# Shaping a minibinder against a DUF861 protein

The target is a DUF861 domain-containing protein from an Actinomycetes bacterium.

Target sequence: MSGTTIPHLNVHDTEWAPMELGHESILYRSADRLRIAGTFKESGTLRLLMPFDEFVYVIAGTVTMTNHDVDQTFTAGPGEAFWVMQGSDVTWTMSDDFHDITVLISDTPMSG

Starting binder: DTIQYFVFYLNDDEALLLIVDFSDDGNQANDTAYSALLRRDGDDVWTVTRPSDPDDEDFKAGKRYRLKLNAGADKASFKGFAKEVTLEELD

Predicted starting complex, target first:
């Protein structure tokens, strides 16, 4: 294999694709489909039984996270980070301007 | 009041159904979604094992659905992996 380029983007100047609940710009998908990294603009309220681990760093706006398994609630804004573990029953409540960069890690290949 | 359904396959026998209620006012901040855990009970038949919204009468544990992948749905994504489906509730 000849050399592999390093994927990169500027979260403030990238091409956005629509997705459910917002827009996405995918930086990287591993060949085994176990890892995805990208930047996302999302809003609304999503209650999700997490299908993967997700690392989040907040660029703009806020998200209020409720972990229903242990009644934990916190709000993260710009410069704050957190890790949501696969299997957690969580609600994401996102402001209109919520923007993050994330890494998603799964035990099984993510279809997509 | 547009509702769409998406599936995340976790492994051969388990999947997560995402239920998205897109608001009529076009304001994405008013969109809501929740999920249900499914277990395979046939080729394209799935049984709900855990709803994430127990107060909703839809998607109770034990309910069975046939999932059919919508045409072009493999190009739709929720963070690159969810696929849009149509549900048929089974008797």
């Amino acid at each position: 294999m000849s050399g592999t380029t390093i994927p990169h983007l500027n979260v403030h100047d990238t091409e956005w694709a629509p997705m459910e609940l917002g827009h996405e710009s995918i930086l990287y998908r591993s060949a085994d489909r176990l890892r995805i990294a990208g930047t996302f603009k999302e809003s609304g309220t999503l209650r999700l039984l997490m299908p993967f681990d997700e690392f989040v760093y907040v660029i703009a706006g806020t998200v209020t996270m409720t972990n229903h398994d242990v009644d934990q609630t916190f709000t993260a804004g710009p410069g704050e980070a957190f890790w949501v573990m696969q299997g957690s029953d969580v609600t994401w409540t996102m402001s209109d301007d919520f923007h993050d960069i994330t890494v998603l890690i799964s035990d099984t290949p993510m279809s997509g | 009041d547009t509702i769409q359904y998406f599936v995340f396959y976790l492994n051969d026998d388990e999947a997560l159904l995402l239920i998205v209620d897109f608001s009529d006012d076009g304001n994405q901040a008013n969109d809501t979604a929740y999920s249900a855990l499914l277990r395979r009970d046939g080729d394209d038949v799935w049984t709900v094992t855990r709803p994430s919204d127990p107060d909703d009468e839809d998607f109770k544990a034990g309910k069975r659905y046939r999932l059919k992948l919508n045409a072009g749905a493999d190009k739709a994504s929720f963070k690159g992996f969810a696929k849009e489906v149509t549900l048929e509730e089974l008797d």

Nothing here is measured in the laboratory: structures and binding effects alike are computational predictions.

## The strands facing target Thr45 to Phe52

The first design makes the replacement Leu16Lys. In the binder's second strand, Leu16 rests against target Leu48, Leu49 and Pro51. The design ranks far worse than the parent, meaning the best design so far, and is dropped. No reliable bound arrangement emerges, plausibly because these nonpolar neighbours cannot compensate a charged amine for the water it would lose.

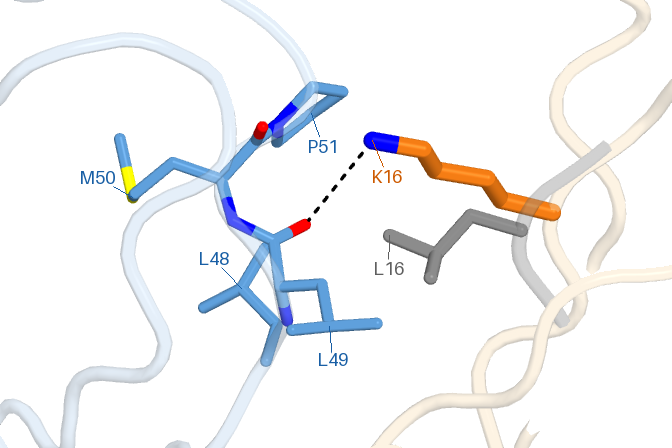
Leu16Lys beside target Leu48, Leu49 and Pro51, with the old side chain gray, the new one orange and target residues blue. The close-ups each come from a single predicted structure, whose polar contacts are dashed; only those that persist from model to model count as bonds in the text.

Tyr34Phe removes a hydroxyl from a third-strand residue that only grazes target Arg47. It scores level with the parent, which stays. The phenylalanine leans more fully on Arg47, but binder Phe8, Leu16 and Phe78 each give up some packing, perhaps cancelling any gain.

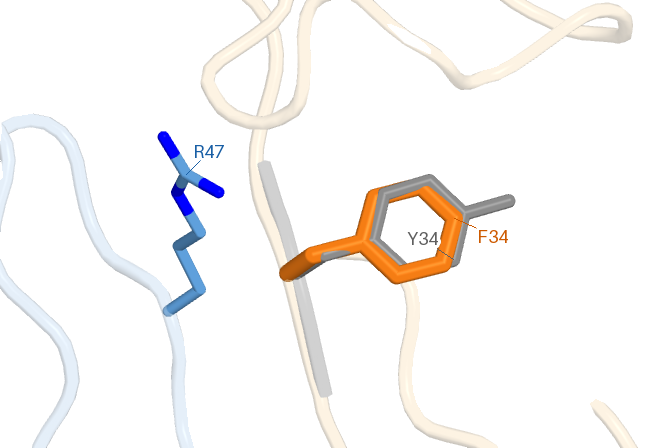
Tyr34Phe next to target Arg47.

Ala33Met + Leu37Phe enlarges two residues of that strand. Ala33 touches target Leu46 and pairs its backbone with Thr45 and Arg47, as neighbouring strands do in a sheet; binder Leu37 meets target Leu49. The pair is predicted to bind worse and is discarded. Its placement is uncertain, and either larger side chain might crowd the paired strands.

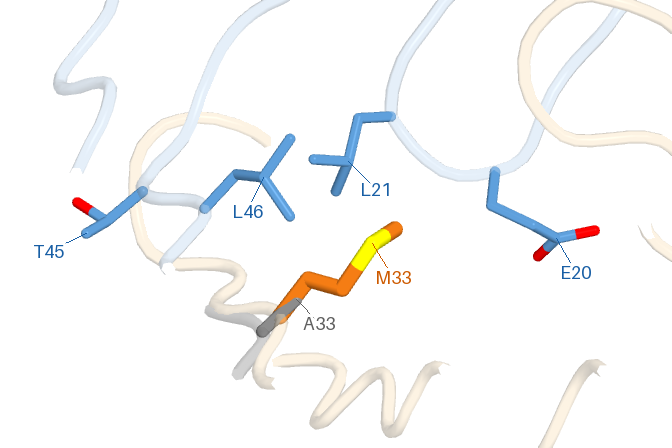
Ala33Met among target Glu20, Leu21, Thr45 and Leu46.

In the sixth strand, Phe81Lys replaces a ring lying against target Phe52, Leu104 and Met110. The ranking hardly moves, so the parent stands. Lysine contacts target Ile36 and Met110, suggesting that the hydrocarbon part of its side chain can stand in for the ring.

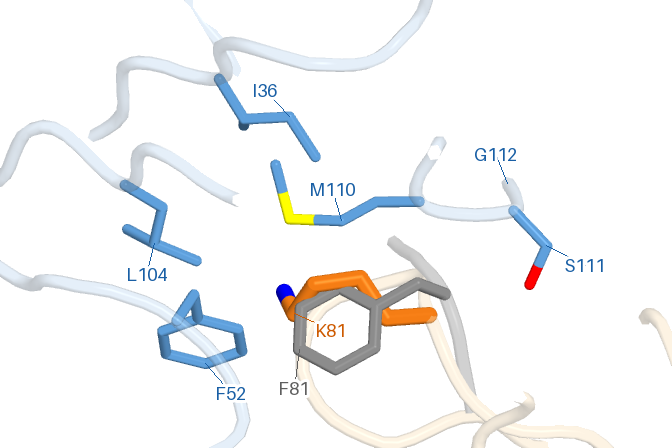
Phe81Lys with target Ile36, Phe52, Leu104 and Met110.

Leu16Arg returns to the leucine covering target Leu48, Leu49 and Pro51. This design scores below the parent and is set aside. Its contacts cannot be assigned with confidence, but as with lysine, a positive charge seems poorly suited to this greasy patch.

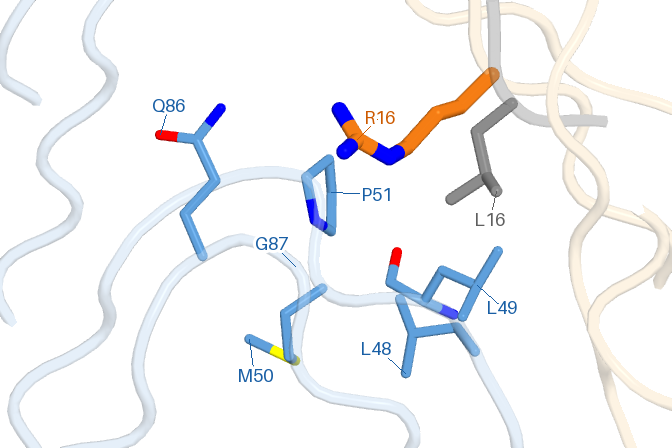
Leu16Arg near target Leu48 to Pro51, Gln86 and Gly87.

## The loop beside target Ser43 and the wider rim

Asp31Phe + Asp74Glu alters two loop positions. Asp31 touches target Leu21 and shares a backbone hydrogen bond with Thr45, while binder Asp74 has no lasting contact. Predicted binding is about the same, and neither replacement is kept. Phe31 retains the bond and spreads over target Leu21, Ser43 to Leu46 and Met94; binder Glu74 stays free. Losses may offset this broader contact: binder Gln28 leaves target Leu21, binder Phe8 leaves target Phe52, and binder Glu84 nears the like-charged target Glu20.

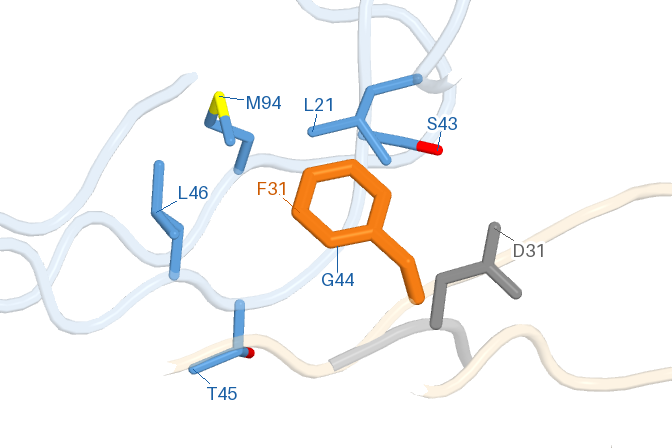
Asp31Phe amid target Leu21, Ser43 to Leu46 and Met94.

Leu16Phe + Asn27Leu changes the leucine on target Leu48, Leu49 and Pro51, along with a loop asparagine that brushes target Asp96. The design ranks worse and is dropped. With no dependable model of the complex and two replacements at once, the loss cannot be pinned on either.

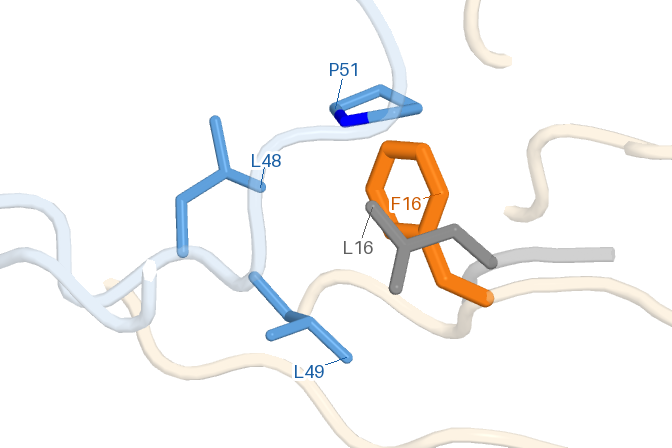
Leu16Phe facing target Leu48, Leu49 and Pro51.

Phe81Ser + Lys83Tyr exchanges the ring that meets target Phe52, Leu104 and Met110, and a lysine that skims target Ser111 and Gly112. It scores below the parent, which is retained. The binder has no clear placement. Serine may be too short to supply the packing that phenylalanine or lysine offers at 81, though the tyrosine could also be responsible.

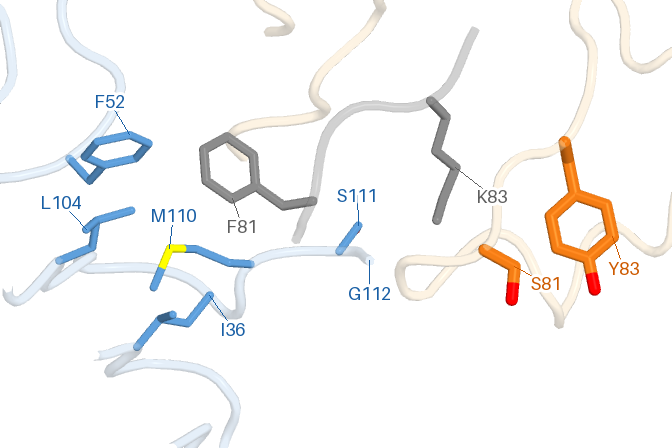
Phe81Ser + Lys83Tyr laid onto the parent's pose, near target Phe52, Leu104 and Met110 to Gly112.

Asn27Lys changes only the asparagine at the edge of target Asp96. It is predicted to bind worse and is not kept. Although opposite charges could attract, no trustworthy complex emerges, so contacts do not explain the result. Asparagine may help the loop hold its shape.

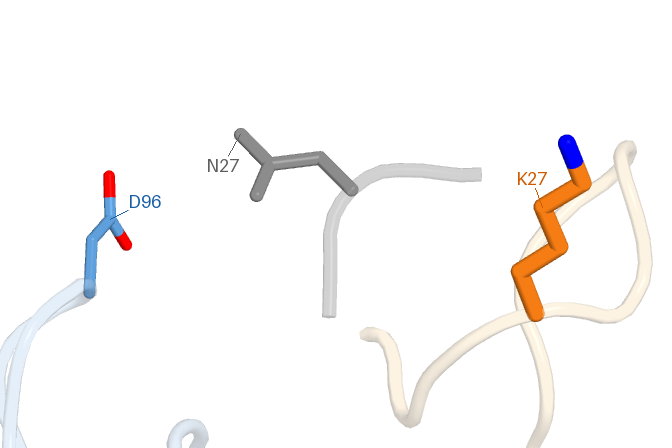
Asn27Lys laid onto the parent's pose beside target Asp96.

Asn11Phe + Ala29Pro involves two marginal contacts: first-strand Asn11 with target Thr108, and loop residue Ala29 with target Ser43, Gly44 and Asp96. The design falls far below the parent and is discarded. Its bound geometry is unresolved. Proline restricts the backbone and could distort the loop, but the phenylalanine's share is unknown.

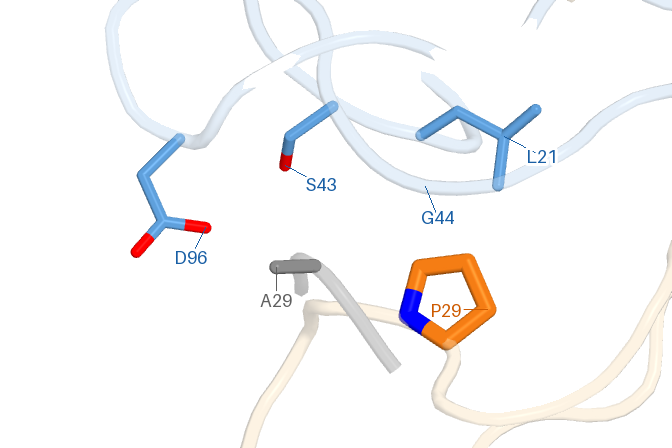
Ala29Pro laid onto the parent's pose near target Ser43, Gly44 and Asp96.

Gln28Glu + Ala33Gly spans the loop and third strand. Gln28 lies against target Leu21 and hydrogen-bonds to Ser43 and the backbone of Leu21 and Gly22. Binder Ala33 touches target Leu46 and pairs with Thr45 and Arg47. This design ranks better and becomes the parent. Glu28 now bonds through its own backbone to target Ser43 and Gly44, while binder Gly33 keeps the strand pairing without the Leu46 contact. The two backbones may fit together more comfortably, but neither replacement can be credited alone.

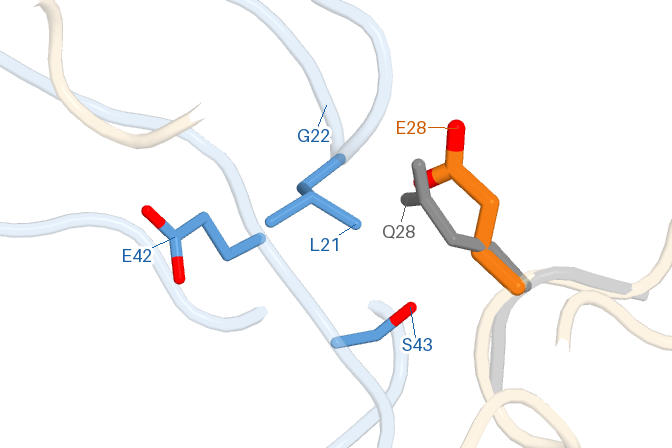
Gln28Glu with target Leu21, Gly22, Glu42 and Ser43.

## The loop facing the target's glutamates

Leu16Lys + Lys79Leu swaps a nonpolar residue and a charged one. Leu16 now contacts target Leu49 and Pro51; binder Lys79 lies along target Phe40 and forms salt bridges with Glu42 and Glu54. Predicted binding is far worse, leaving the parent in place. The complex cannot be modelled reliably. Leucine cannot make those salt bridges, but Leu16Lys is already very damaging alone, so their value remains unclear.

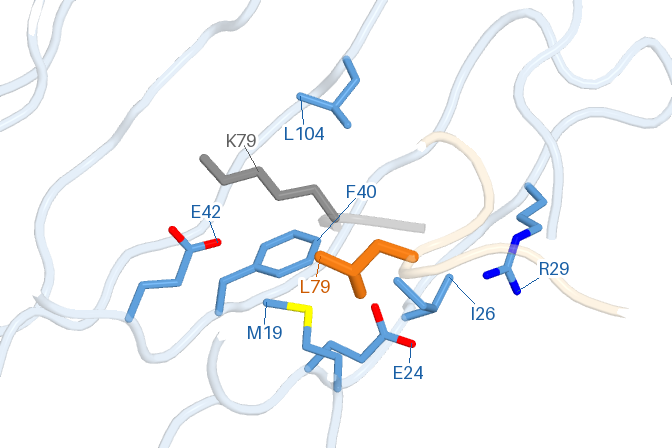
Lys79Leu laid onto the parent's pose among target Met19, Phe40, Glu42 and Leu104.

Ala76Phe + Glu84Met changes a loop residue and a sixth-strand residue, neither in regular contact with the target. The design roughly ties with the parent and is not adopted. Phe76 just reaches target Glu20 and binder Met84 finds no steady partner, so the added nonpolar surface probably goes unused.

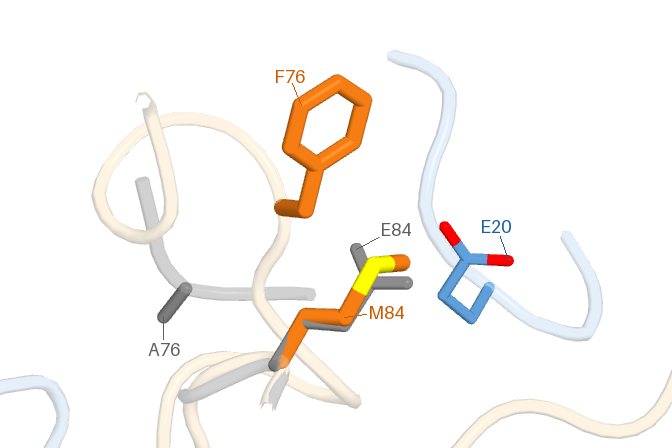
Ala76Phe + Glu84Met with target Glu20, the parent laid onto the new pose.

## Around target Arg47, Leu49 and Thr108

Leu16Trp puts an indole ring in place of the leucine on target Leu49 and Pro51. It scores far above the parent and is carried forward. Trp16 covers target Leu48 and Pro51 and hydrogen-bonds to the backbone of Leu49. Tryptophan probably suits this spot by combining a broad, uncharged surface with a hydrogen-bond donor, which leucine and phenylalanine side chains lack. Elsewhere, binder Tyr34 and Ser52 gain contacts with target Arg47, although binder Leu10 and Phe78 lose some packing.

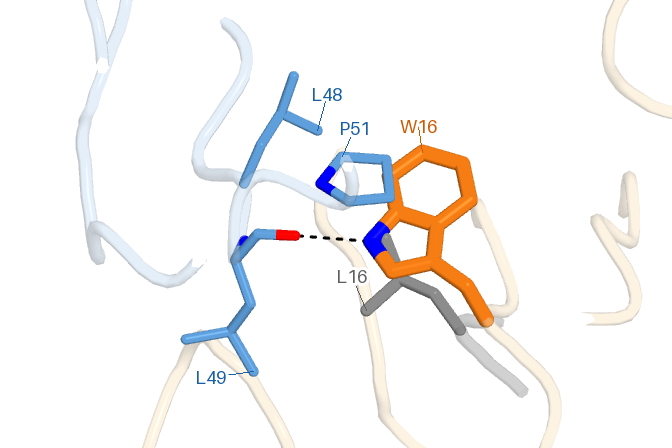
Leu16Trp beside target Leu48, Leu49 and Pro51.

Next comes Leu10Pro + Tyr34Gln. The backbone of first-strand Leu10 hydrogen-bonds to target Thr108, and binder Tyr34 now rests on target Arg47. The pair ranks worse and is dropped. Pro10 touches Thr108 without the bond, consistent with proline's missing amide hydrogen, and binder Gln34 scarcely reaches Arg47. Either loss could matter.

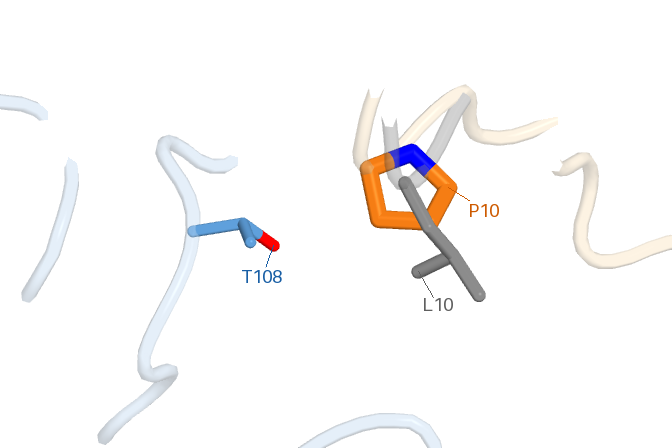
Leu10Pro next to target Thr108.

Trp16Asn substitutes a small amide for the ring that covers target Leu48 and Pro51 and bonds to Leu49. The design is predicted to bind far worse, so tryptophan stays. Asparagine touches Leu49 and still bonds to its backbone, but leaves Leu48 and Pro51. The hydrogen bond thus appears insufficient without the ring's nonpolar coverage.

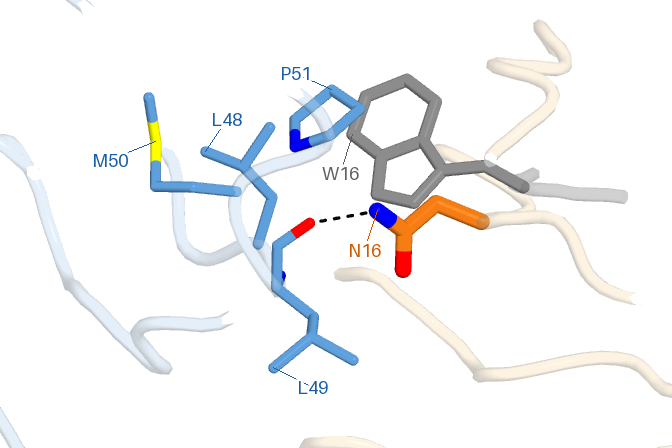
Trp16Asn alongside target Leu48 to Pro51.

Ser52Glu + Lys83Leu changes a loop serine that nestles against target Arg47, Leu48 and Leu49 and hydrogen-bonds with Arg47, plus a lysine touching target Ser111. It ranks far worse and is discarded. Glu52 loses the serine's contacts and sits near target Asp89, whereas binder Leu83 still meets Ser111. Lost bonds and repulsion between the acids are the likelier cause, though Ser52Glu is not tested alone.

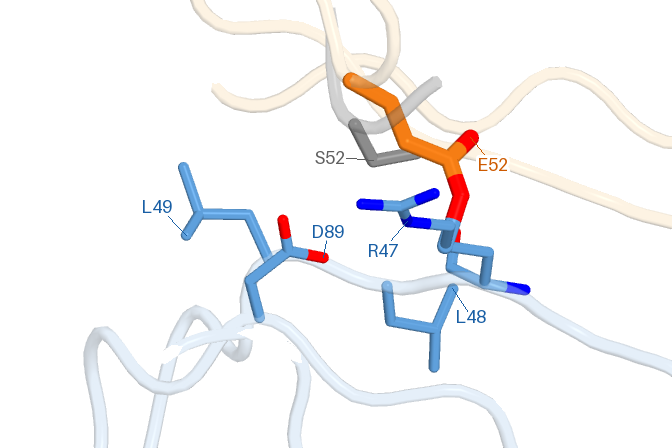
Ser52Glu with target Arg47, Leu48, Leu49 and Asp89.

Ser35Lys lengthens a third-strand residue that pairs its backbone with target Arg47, touches Leu48 and hydrogen-bonds to the backbone of Leu49. It scores far below the parent, which stays. No convincing bound structure results. A long, charged chain probably cannot fit where the small hydroxyl makes its bond.

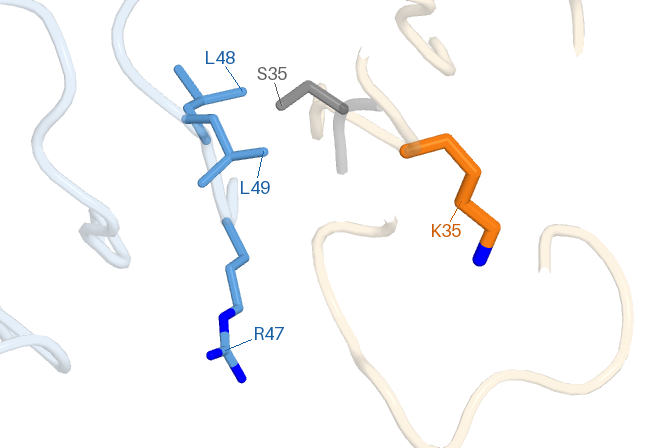
Ser35Lys laid onto the parent's pose beside target Arg47, Leu48 and Leu49.

## The whole interface

The best design overall carries Leu16Trp + Gln28Glu + Ala33Gly. It ranks far better than the starting binder, and its interface is predicted with confidence.

Final binder: DTIQYFVFYLNDDEAWLLIVDFSDDGNEANDTGYSALLRRDGDDVWTVTRPSDPDDEDFKAGKRYRLKLNAGADKASFKGFAKEVTLEELD

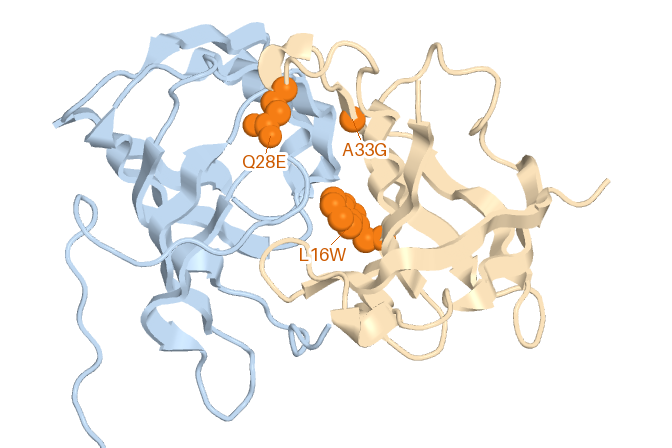
The final complex, with the target pale blue, the binder pale orange and side chains that differ from the start as orange spheres.

The predictions favor a binder whose backbone at positions 31, 33 and 35 pairs with target Thr45 and Arg47. Small residues suit this seam: serine at 35, serine in the loop at 52, and glycine at 33 together with glutamate at 28. The clearest preference is tryptophan at binder position 16, covering target Leu48 and Pro51 while bonding to the backbone of Leu49.

Around this core, the modelled binder sets Phe6, Phe22 and Phe78 against the target's Glu20–Leu21 loop, and its Phe8 and Phe81 against target Phe52 and Met110; lysine is also tolerated at 81. Binder Lys79 offers a positive charge to target Glu42 and Glu54, though its contribution is never isolated.

The predictions disfavor a positive charge or a small polar residue at binder position 16, and lysine at 27 or 35. Paired replacements warn, less firmly, against an acid at 52, extra bulk at 33 and 37, and proline at 10 or 29. Designs that add aromatic surface at 31 or 76 bring no predicted gain.